# Fitting an antibody Fv to a PaaI family thioesterase

The landmark of this site was a tyrosine on one strand of the target, a PaaI family thioesterase from Eubacteriales. Loops from both chains of the starting antibody converged on it.

Target sequence: MQSKDKVRERMEDITKEIRNNKTVNMNSLLSPEPYGYDEDNLSAQIRFVRKDWERNERGEIHGGAISAMFDTAMGMTVLAYSDSEGVSTADLSVSFIRPFLGDSYIVKTEIIHLGRSLVRVRATAYDEGNGKALASATSNFVHVK

Starting Fv: VH: QVQLQHSGGGLEQPGGSLRISCAASGFTVEDNDMSWVRQAPGKGLQWVSTIKFFFGVKHYADSVRGRFTVSRDTSKNMVYLQMNSLRVEDTALYYCVKRRGGSEFWGQGTLVTVSS VL: DIQMTQSPATLSVSPGETVTLSCRASQSVNNKLAWYRHKAGQAPMILVSGASNRQSGAPARFSGSGYGTEFTLTITSLQSEDFAVYYCLQRYGLSSTFGQGTKVEVK

The predicted pose of the binder on its target:
Amino acid sequence: MQSKDKVRERMEDITKEIRNNKTVNMNSLLSPEPYGYDEDNLSAQIRFVRKDWERNERGEIHGGAISAMFDTAMGMTVLAYSDSEGVSTADLSVSFIRPFLGDSYIVKTEIIHLGRSLVRVRATAYDEGNGKALASATSNFVHVK
Amino acid sequence: QVQLQHSGGGLEQPGGSLRISCAASGFTVEDNDMSWVRQAPGKGLQWVSTIKFFFGVKHYADSVRGRFTVSRDTSKNMVYLQMNSLRVEDTALYYCVKRRGGSEFWGQGTLVTVSS
Amino acid sequence: DIQMTQSPATLSVSPGETVTLSCRASQSVNNKLAWYRHKAGQAPMILVSGASNRQSGAPARFSGSGYGTEFTLTITSLQSEDFAVYYCLQRYGLSSTFGQGTKVEVK
């Protein structure tokens, strides 16, 4: 007897929709990859491969692109753990700790409060190669009908 | 130098349980993605499970999800595959695979036979 | 799981020929595609990762290409050790999937 994991199915559906989307938009340019999830902690891990368009003049990932990675990863997490068909970002606060110089990054998300109207999420971005924390973020999301 | 030593293979009955192991030397298991890949007699390769370097995230093939559990023991530098509710189709040679970046190393494999 | 389909199933060729093997994914896997050579009685050997990155120890006659759903492995000037079974493997997302294999055999 097997049971299927609803969070796994929703993460796969979300990423399949992004991969199948031929339109150039933020999500298709960021190209998030599902990396893992932990239902007990309302957590997900989303992988981002470094893209050339994301660089600032020093060759580091631009703070705006990092903020977009957080927004996408946390939004995907809310969609995976809720019955919502859509979410909107109400706020996003990002703290940059170290420059993003690696080839890929893991954003580890955790839902702090899963409400009927409001979902609060925390996240940390790590360098995939060395495991160091590079930035952190907090955000509130609202459900879109 | 990298080495992977297999143990724990053998014969089991359908519905039974078995744990197979992979002892690593020359690298640290928690710094690598560690995978199990199997090949049934006369069949192709089948990926079974991976425990990722990053926070020990675990992935499973659909055919084994809910029945198999991958784990690692950092103090012994070991990777395990706990196989429960065994089926005849789980009969295969099981490889332990180390991967970091583009680099890979395969063990010699251990045979698991499930028959009544 | 994402399905991987390899073609042809069997390829009969002479040493020295150039061959191309194909692998198709049921969904985009971006460039998360590897190729392996598997000789009987030996562990599989990775040849290419990231669709086109030839791996350490893989002979220069192997080259991979592709992105999304369509991938190829080309073997130029086929050598005696190249008569084996070849697999593609996708590593996108939460799972990995091997193709069913292509057997390359001597004509």
């Amino acid at each position: 007897m097997q049971s299927k994991d609803k969070v796994r199915e929703r993460m796969e559906d979300i990423t399949k929709e992004i991969r199948n989307n031929k339109t150039v938009n933020m999500n298709s340019l960021l190209s998030p990859e599902p990396y893992g999830y932990d239902e007990d902690n309302l957590s997900a891990q989303i992988r981002f491969v470094r893209k050339d368009w994301e660089r600032n003049e020093r060759g580091e990932i631009h703070g705006g692109a990092i903020s977009a990675m957080f927004d996408t990863a946390m939004g995907m997490t809310v969609l995976a753990y809720s019955d919502s068909e859509g979410v909107s970002t109400a706020d996003l606060s990002v703290s940059f700790i170290r420059p993003f110089l690696g080839d890929s990054y893991i954003v580890k998300t955790e839902i702090i409060h899963l409400g009927r109207s409001l979902v609060r999420v925390r996240a940390t971005a790590y360098d995939e190669g060395n495991g160091k924390a590079l930035a952190s973020a907090t955000s509130n999301f609202v459900h879109v009908k | 130098q990298v080495q992977l030593q297999h143990s724990g293979g053998g014969l089991e009955q359908p519905g039974g349980s078995l744990r197979i192991s992979c002892a690593a030397s020359g690298f640290t298991v928690e710094d690598n993605d560690m995978s199990w890949v199997r090949q049934a007699p006369g069949k192709g390769l089948q990926w079974v499970s991976t425990i990722k370097f990053f926070f020990g995230v675990k992935h499973y093939a659909d055919s084994v999800r809910g029945r198999f559990t991958v784990s690692r023991d950092t103090s012994k530098n070991m990777v395990y595959l706990q196989m429960n509710s065994l089926r005849v189709e789980d009969t295969a040679l099981y490889y332990c695979v180390k991967r970091r970046g583009g680099s890979e190393f395969w063990g010699q494999g251990t045979l698991v036979t499930v028959s009544s | 799981d994402i399905q991987m389909t390899q073609s042809p199933a069997t390829l009969s060729v002479s040493p020295g020929e150039t061959v191309t093997l194909s692998c198709r994914a049921s969904q985009s896997v971006n460039n998360k595609l590897a190729w392996y050579r598997h000789k009987a009685g030996q562990a599989p050997m990775i040849l290419v990762s990231g669709a086109s990155n030839r791996q350490s120890g893989a002979p220069a006659r192997f080259s991979g290409s592709g992105y999304g759903t369509e991938f190829t492995l080309t073997i130029t000037s086929l050598q005696s050790e190249d008569f084996a079974v070849y697999y593609c493997l996708q590593r996108y997302g939460l799972s990995s999937t091997f193709g069913q294999g292509t057997k390359v055999e001597v004509k």

That tyrosine is Y35. Binder residues carry a VH or VL prefix, unprefixed residues belong to the target, and numbering runs sequentially along each chain rather than following an antibody scheme. All structures and changes in binding here came from computation, with nothing measured at the bench. Each candidate was compared with the parent sequence, meaning the best design up to that point.

## CDR-L3 and CDR-H2 around P34 and Y35

The first candidate, VL L94F, replaced a CDR-L3 leucine that rested against R8, E12, P34 and Y35. Computationally, it bound favorably compared with the parent sequence. The phenylalanine kept those neighbors and also reached M11, G36 and Y37, while VH R65 lost its packing against R8. The larger ring probably filled the space between helix and strand more completely. It was carried forward.

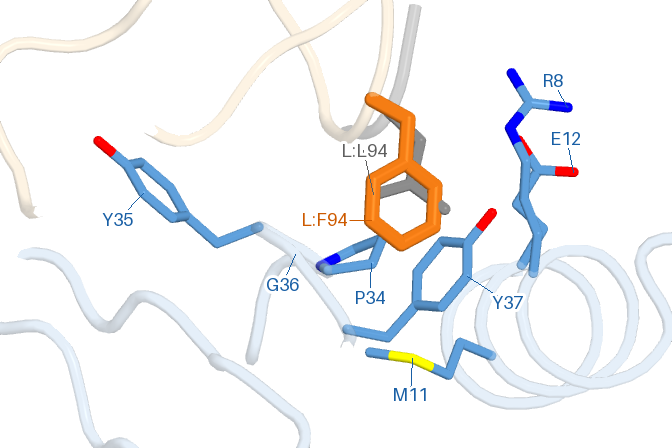
VL L94F, with the old side chain in gray, the new one in orange, and target R8, M11, E12 and P34 through Y37 in blue. Throughout, dashed lines are the polar contacts of just the one model drawn; the description keeps to bonds found in a majority of the models.

In CDR-H2, VH K52D put an aspartate where a lysine had lain against Y35. So here's the deal with this variant: it was predicted to bind far worse. No reliable pose emerged, so any explanation is inference. Lysine can lay its long hydrocarbon stem along an aromatic ring, which a short, negatively charged aspartate would struggle to imitate.

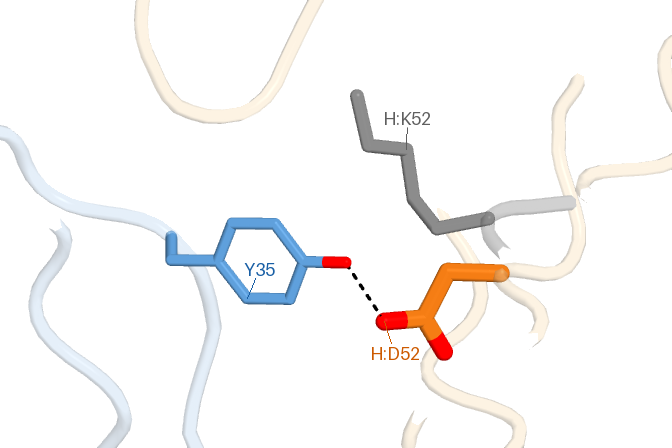
VH K52D beside target Y35.

Next came VL Y92H, at a tyrosine that packed against R19, E33 and P34 and hydrogen-bonded to R19 and the P32 backbone. Predicted binding worsened sharply. The complex could not be modelled with confidence, but histidine is smaller and has no hydroxyl, so it plausibly could not span the same partners.

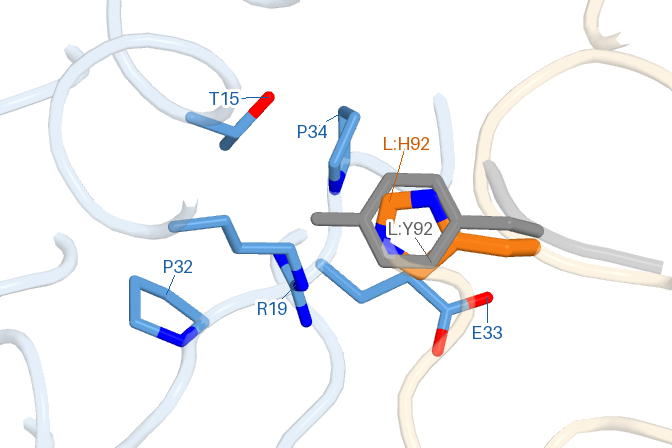
VL Y92H with target T15, R19, P32, E33 and P34.

## CDR-L1 facing E33 and R19

VL K32R exchanged a lysine that formed a salt bridge with E33 while sitting near the like-charged R47. In the calculations, the binder carrying it bound better than the parent sequence, and the substitution was kept. Arginine showed the same salt bridge and the same proximity to R47, so the contacts did not explain the gain. Its broader charged group may simply have met E33 at a better angle.

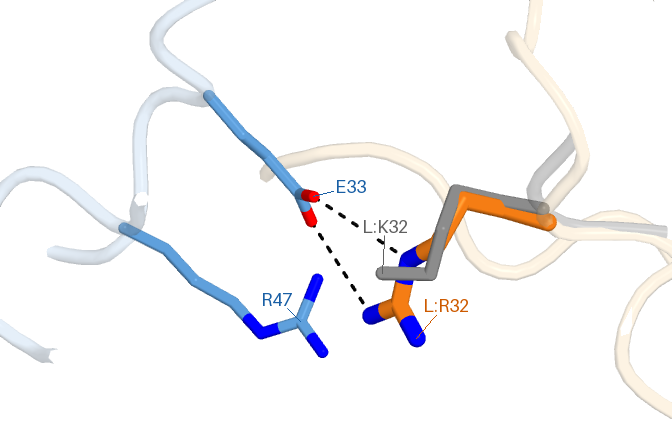
VL K32R with target E33 and R47.

VL S28A removed the hydroxyl from a serine that leaned on R19 and hydrogen-bonded to it through its own backbone. The story with this one was that modelled binding stayed about the same. Alanine only grazed R19, suggesting that the serine's contact had contributed little. The parent sequence was retained.

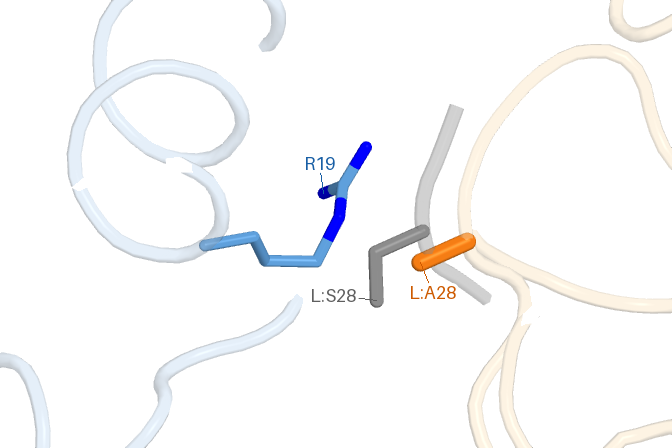
VL S28A next to target R19.

## CDR-H2 along the strands

For VH V57N, the residue under examination was a valine packed against Y35. Predicted binding improved. The asparagine traded that contact for a hydrogen bond to Q45, and VH F55 also settled against Q45. A compact polar side chain seemed to suit this spot, where the target offered an amide that valine could not hydrogen-bond with. VH N57 joined the parent sequence.

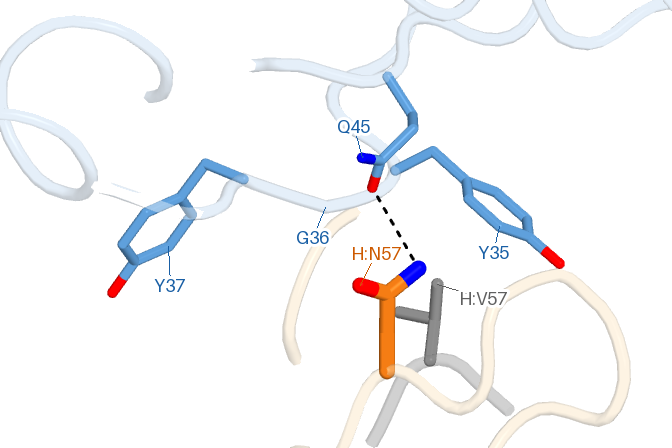
VH V57N with target Y35, G36, Y37 and Q45.

## CDR-L3 beside E33

VL G93R added a long, charged side chain to a glycine whose backbone hydrogen-bonded to E33. Computationally, this candidate compared very unfavorably with the parent sequence. It gave no trustworthy bound arrangement. Although an acidic neighbor can make arginine look attractive, the loop probably needed the close approach or backbone freedom that glycine allows.

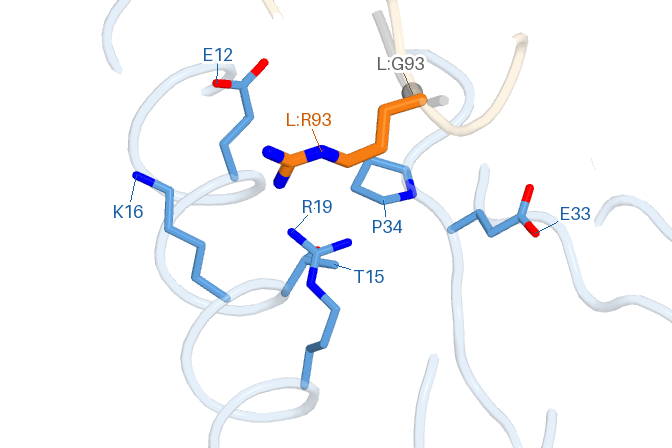
VL G93R among target E12, T15, K16, R19, E33 and P34.

VL Y92K put lysine in place of the tyrosine that contacted R19, E33 and P34 and bonded to R19 and the P32 backbone. Here's how that went: the variant was predicted to bind far worse. Its placement was too uncertain to read contacts from. Lysine might pair with E33, but it would also bring positive charge near R19, and like histidine it lacks tyrosine's combination of ring and hydroxyl.

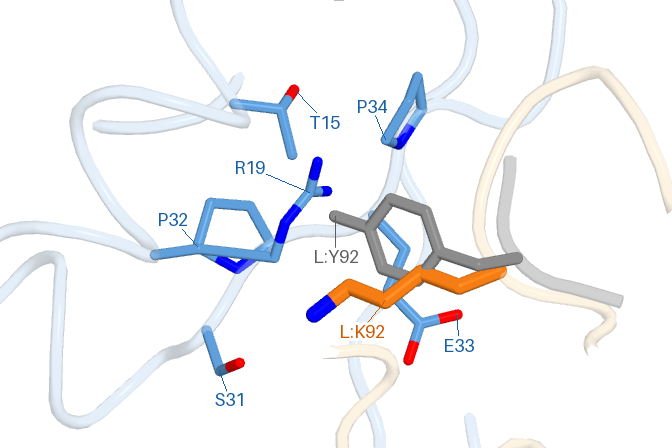
VL Y92K with target T15, R19 and S31 through P34.

## The tip of CDR-H2

VH F53R concerned a phenylalanine that only brushed E128. The computed consequence was better binding. Arginine hydrogen-bonded to the E128 backbone, although VH F54 lost contact with Y126. Replacing an underused hydrophobic ring with a hydrogen-bond donor likely suited this polar loop, even with no salt bridge in the model. The substitution was carried forward.

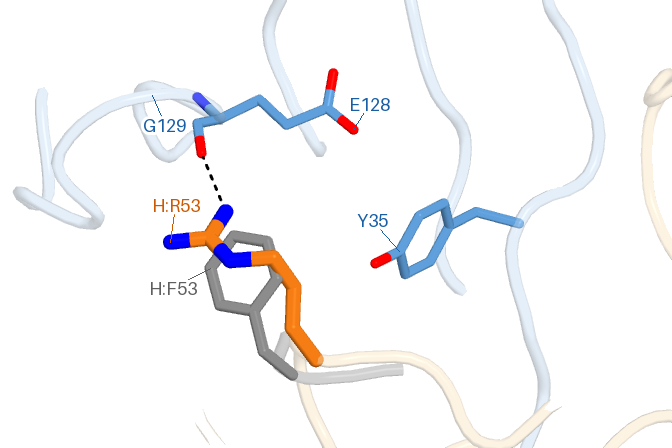
VH F53R with target Y35, E128 and G129.

VH F54V shrank the adjacent phenylalanine, which lay against Y35, I106, E128 and G131. By computation, it bound comparably to the parent sequence. Valine kept only Y35, but VH F55 picked up I106, which may have compensated. The parent sequence kept its phenylalanine.

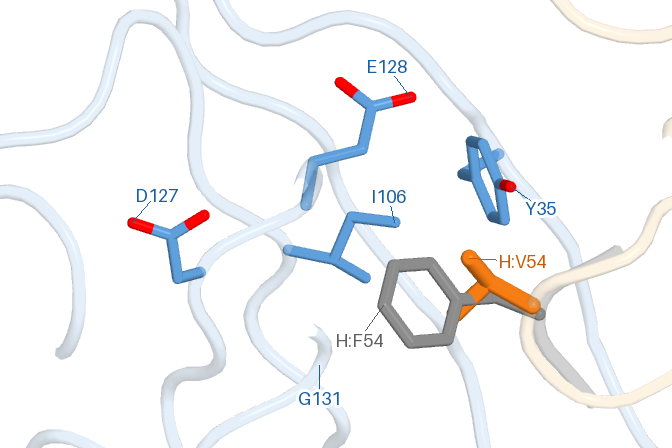
VH F54V with target Y35, I106, D127, E128 and G131.

VH F55A took away a ring that sat against Q45, K108 and Y126. The deal with this variant was a large drop in predicted binding. Alanine made only glancing contact with Y37 and D38. Meanwhile, VH N57 left Q45 for Y37, VH F54 lost E128 and G131, and VL R32 came up against R47. The ring probably both covered the strand surface and held the surrounding loop in position.

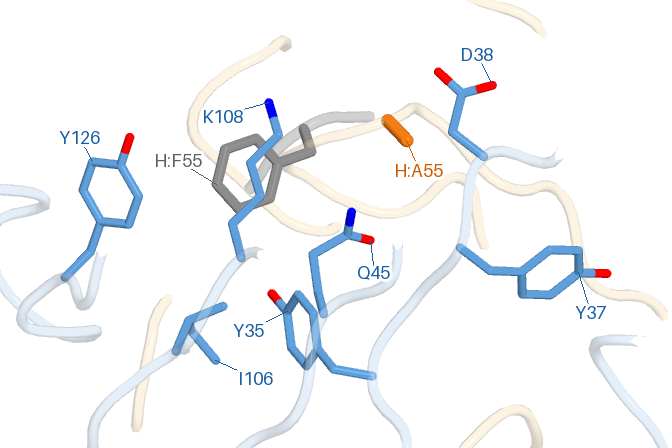
VH F55A with target residues including Y37, D38, Q45, K108 and Y126.

## CDR-L3 between helix and strand

VL G93I placed a branched hydrophobic residue at the glycine whose backbone bonded to E33. As for modelled binding, it fell steeply. Isoleucine lost that hydrogen bond and merely skimmed E12, R19 and P34, while VL Q27 came away from K16 and VL Y92 from P34. Together with the arginine result, this pointed to a lack of room for a bulky side chain, whatever its charge.

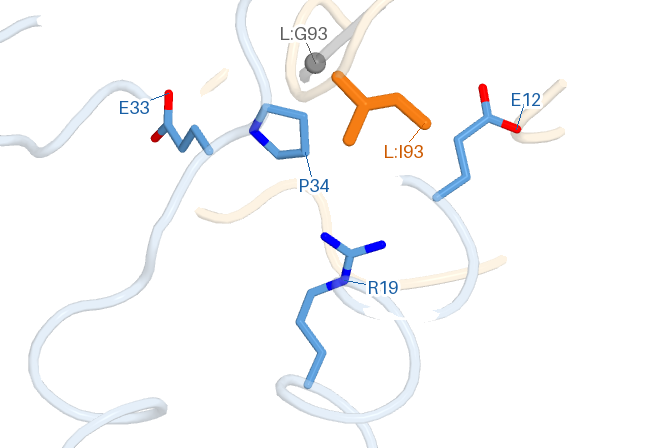
VL G93I with target E12, R19, E33 and P34.

## Around Q45 and S31

VH N57S shortened the asparagine that touched G36 and hydrogen-bonded to Q45. Computationally, the serine version bound about as well as the parent sequence. It preserved the Q45 bond without the G36 contact, and VH R53 gained a bond to the G129 backbone. Either small polar residue apparently served, and asparagine stayed.

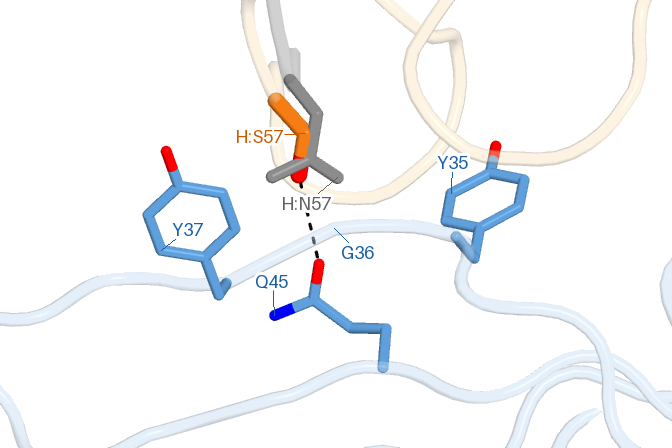
VH N57S with target Y35, G36, Y37 and Q45.

In CDR-L1, VL N30Y replaced an asparagine that hydrogen-bonded to S31. Here's the upshot: predicted binding was about the same. Tyrosine packed against R19 and S31 instead, VL Y92 lost its hydrogen bond to R19, and VH R53 gained one to the G129 backbone. The gains and losses may have cancelled, and the substitution was not adopted.

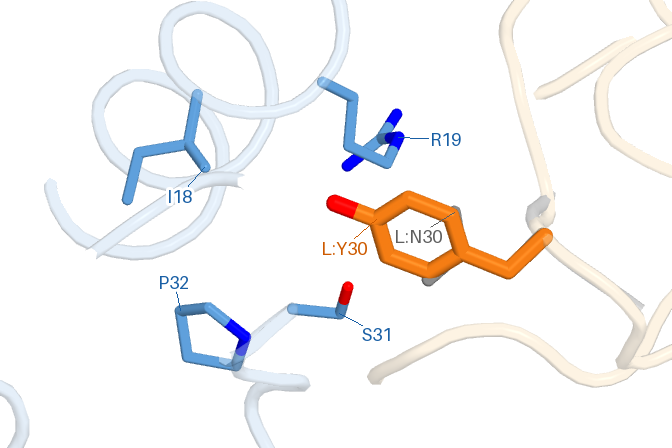
VL N30Y with target I18, R19, S31 and P32.

VH N57Y put an aromatic ring in place of the asparagine that met G36 and bonded to Q45. The consequence for predicted binding was a decline. Tyrosine still bonded to Q45 and packed against Y35, G36 and Q45, but VH F55 lost its own Q45 contact. The bulkier residue may have crowded that neighbor, costing more than its added contacts were worth. The parent sequence stood.

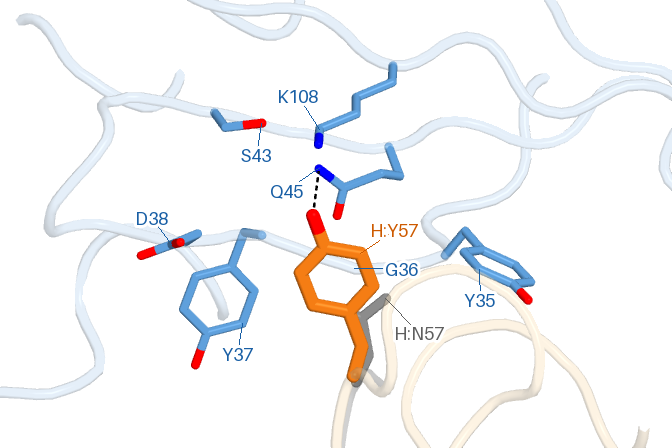
VH N57Y with target Y35 through D38, S43, Q45 and K108.

## The whole interface

The best design combined VL L94F/K32R with VH V57N/F53R. It was predicted to bind far better than the starting Fv, and its interface was modelled with confidence.

Final Fv: VH: QVQLQHSGGGLEQPGGSLRISCAASGFTVEDNDMSWVRQAPGKGLQWVSTIKRFFGNKHYADSVRGRFTVSRDTSKNMVYLQMNSLRVEDTALYYCVKRRGGSEFWGQGTLVTVSS VL: DIQMTQSPATLSVSPGETVTLSCRASQSVNNRLAWYRHKAGQAPMILVSGASNRQSGAPARFSGSGYGTEFTLTITSLQSEDFAVYYCLQRYGFSSTFGQGTKVEVK

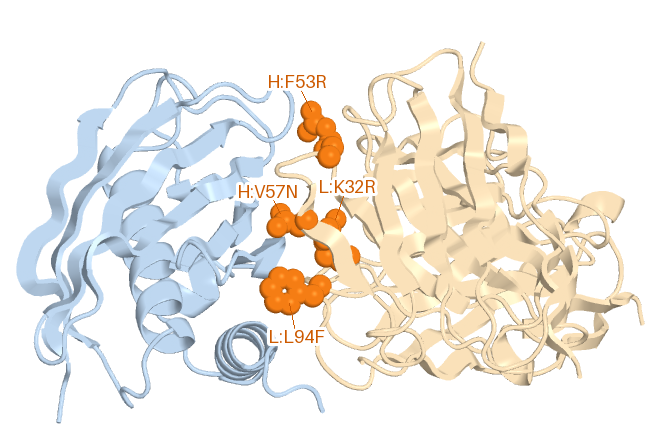
The final complex, with the target in pale blue, the binder in pale orange and the side chains that differ from the start as orange spheres.

For this target, the predictions favored an interface carried by aromatic side chains: VL F94 between the helix and the Y35 strand, VL Y92 across R19 and P32 through P34, and VH F55 over Q45, K108 and Y126. Around them, they favored lysine at VH 52 against Y35, arginine at VL 32 facing E33, arginine at VH 53 reaching the E128 backbone, and a small hydrogen-bonding residue at VH 57 for Q45. VL 28, VL 30 and VH 54 each tolerated the one substitution tried there.

The predictions argued against putting bulk in place of VL G93, aspartate at VH 52, histidine or lysine at VL 92, stripping the ring from VH F55, and adding a large ring beside it at VH 57.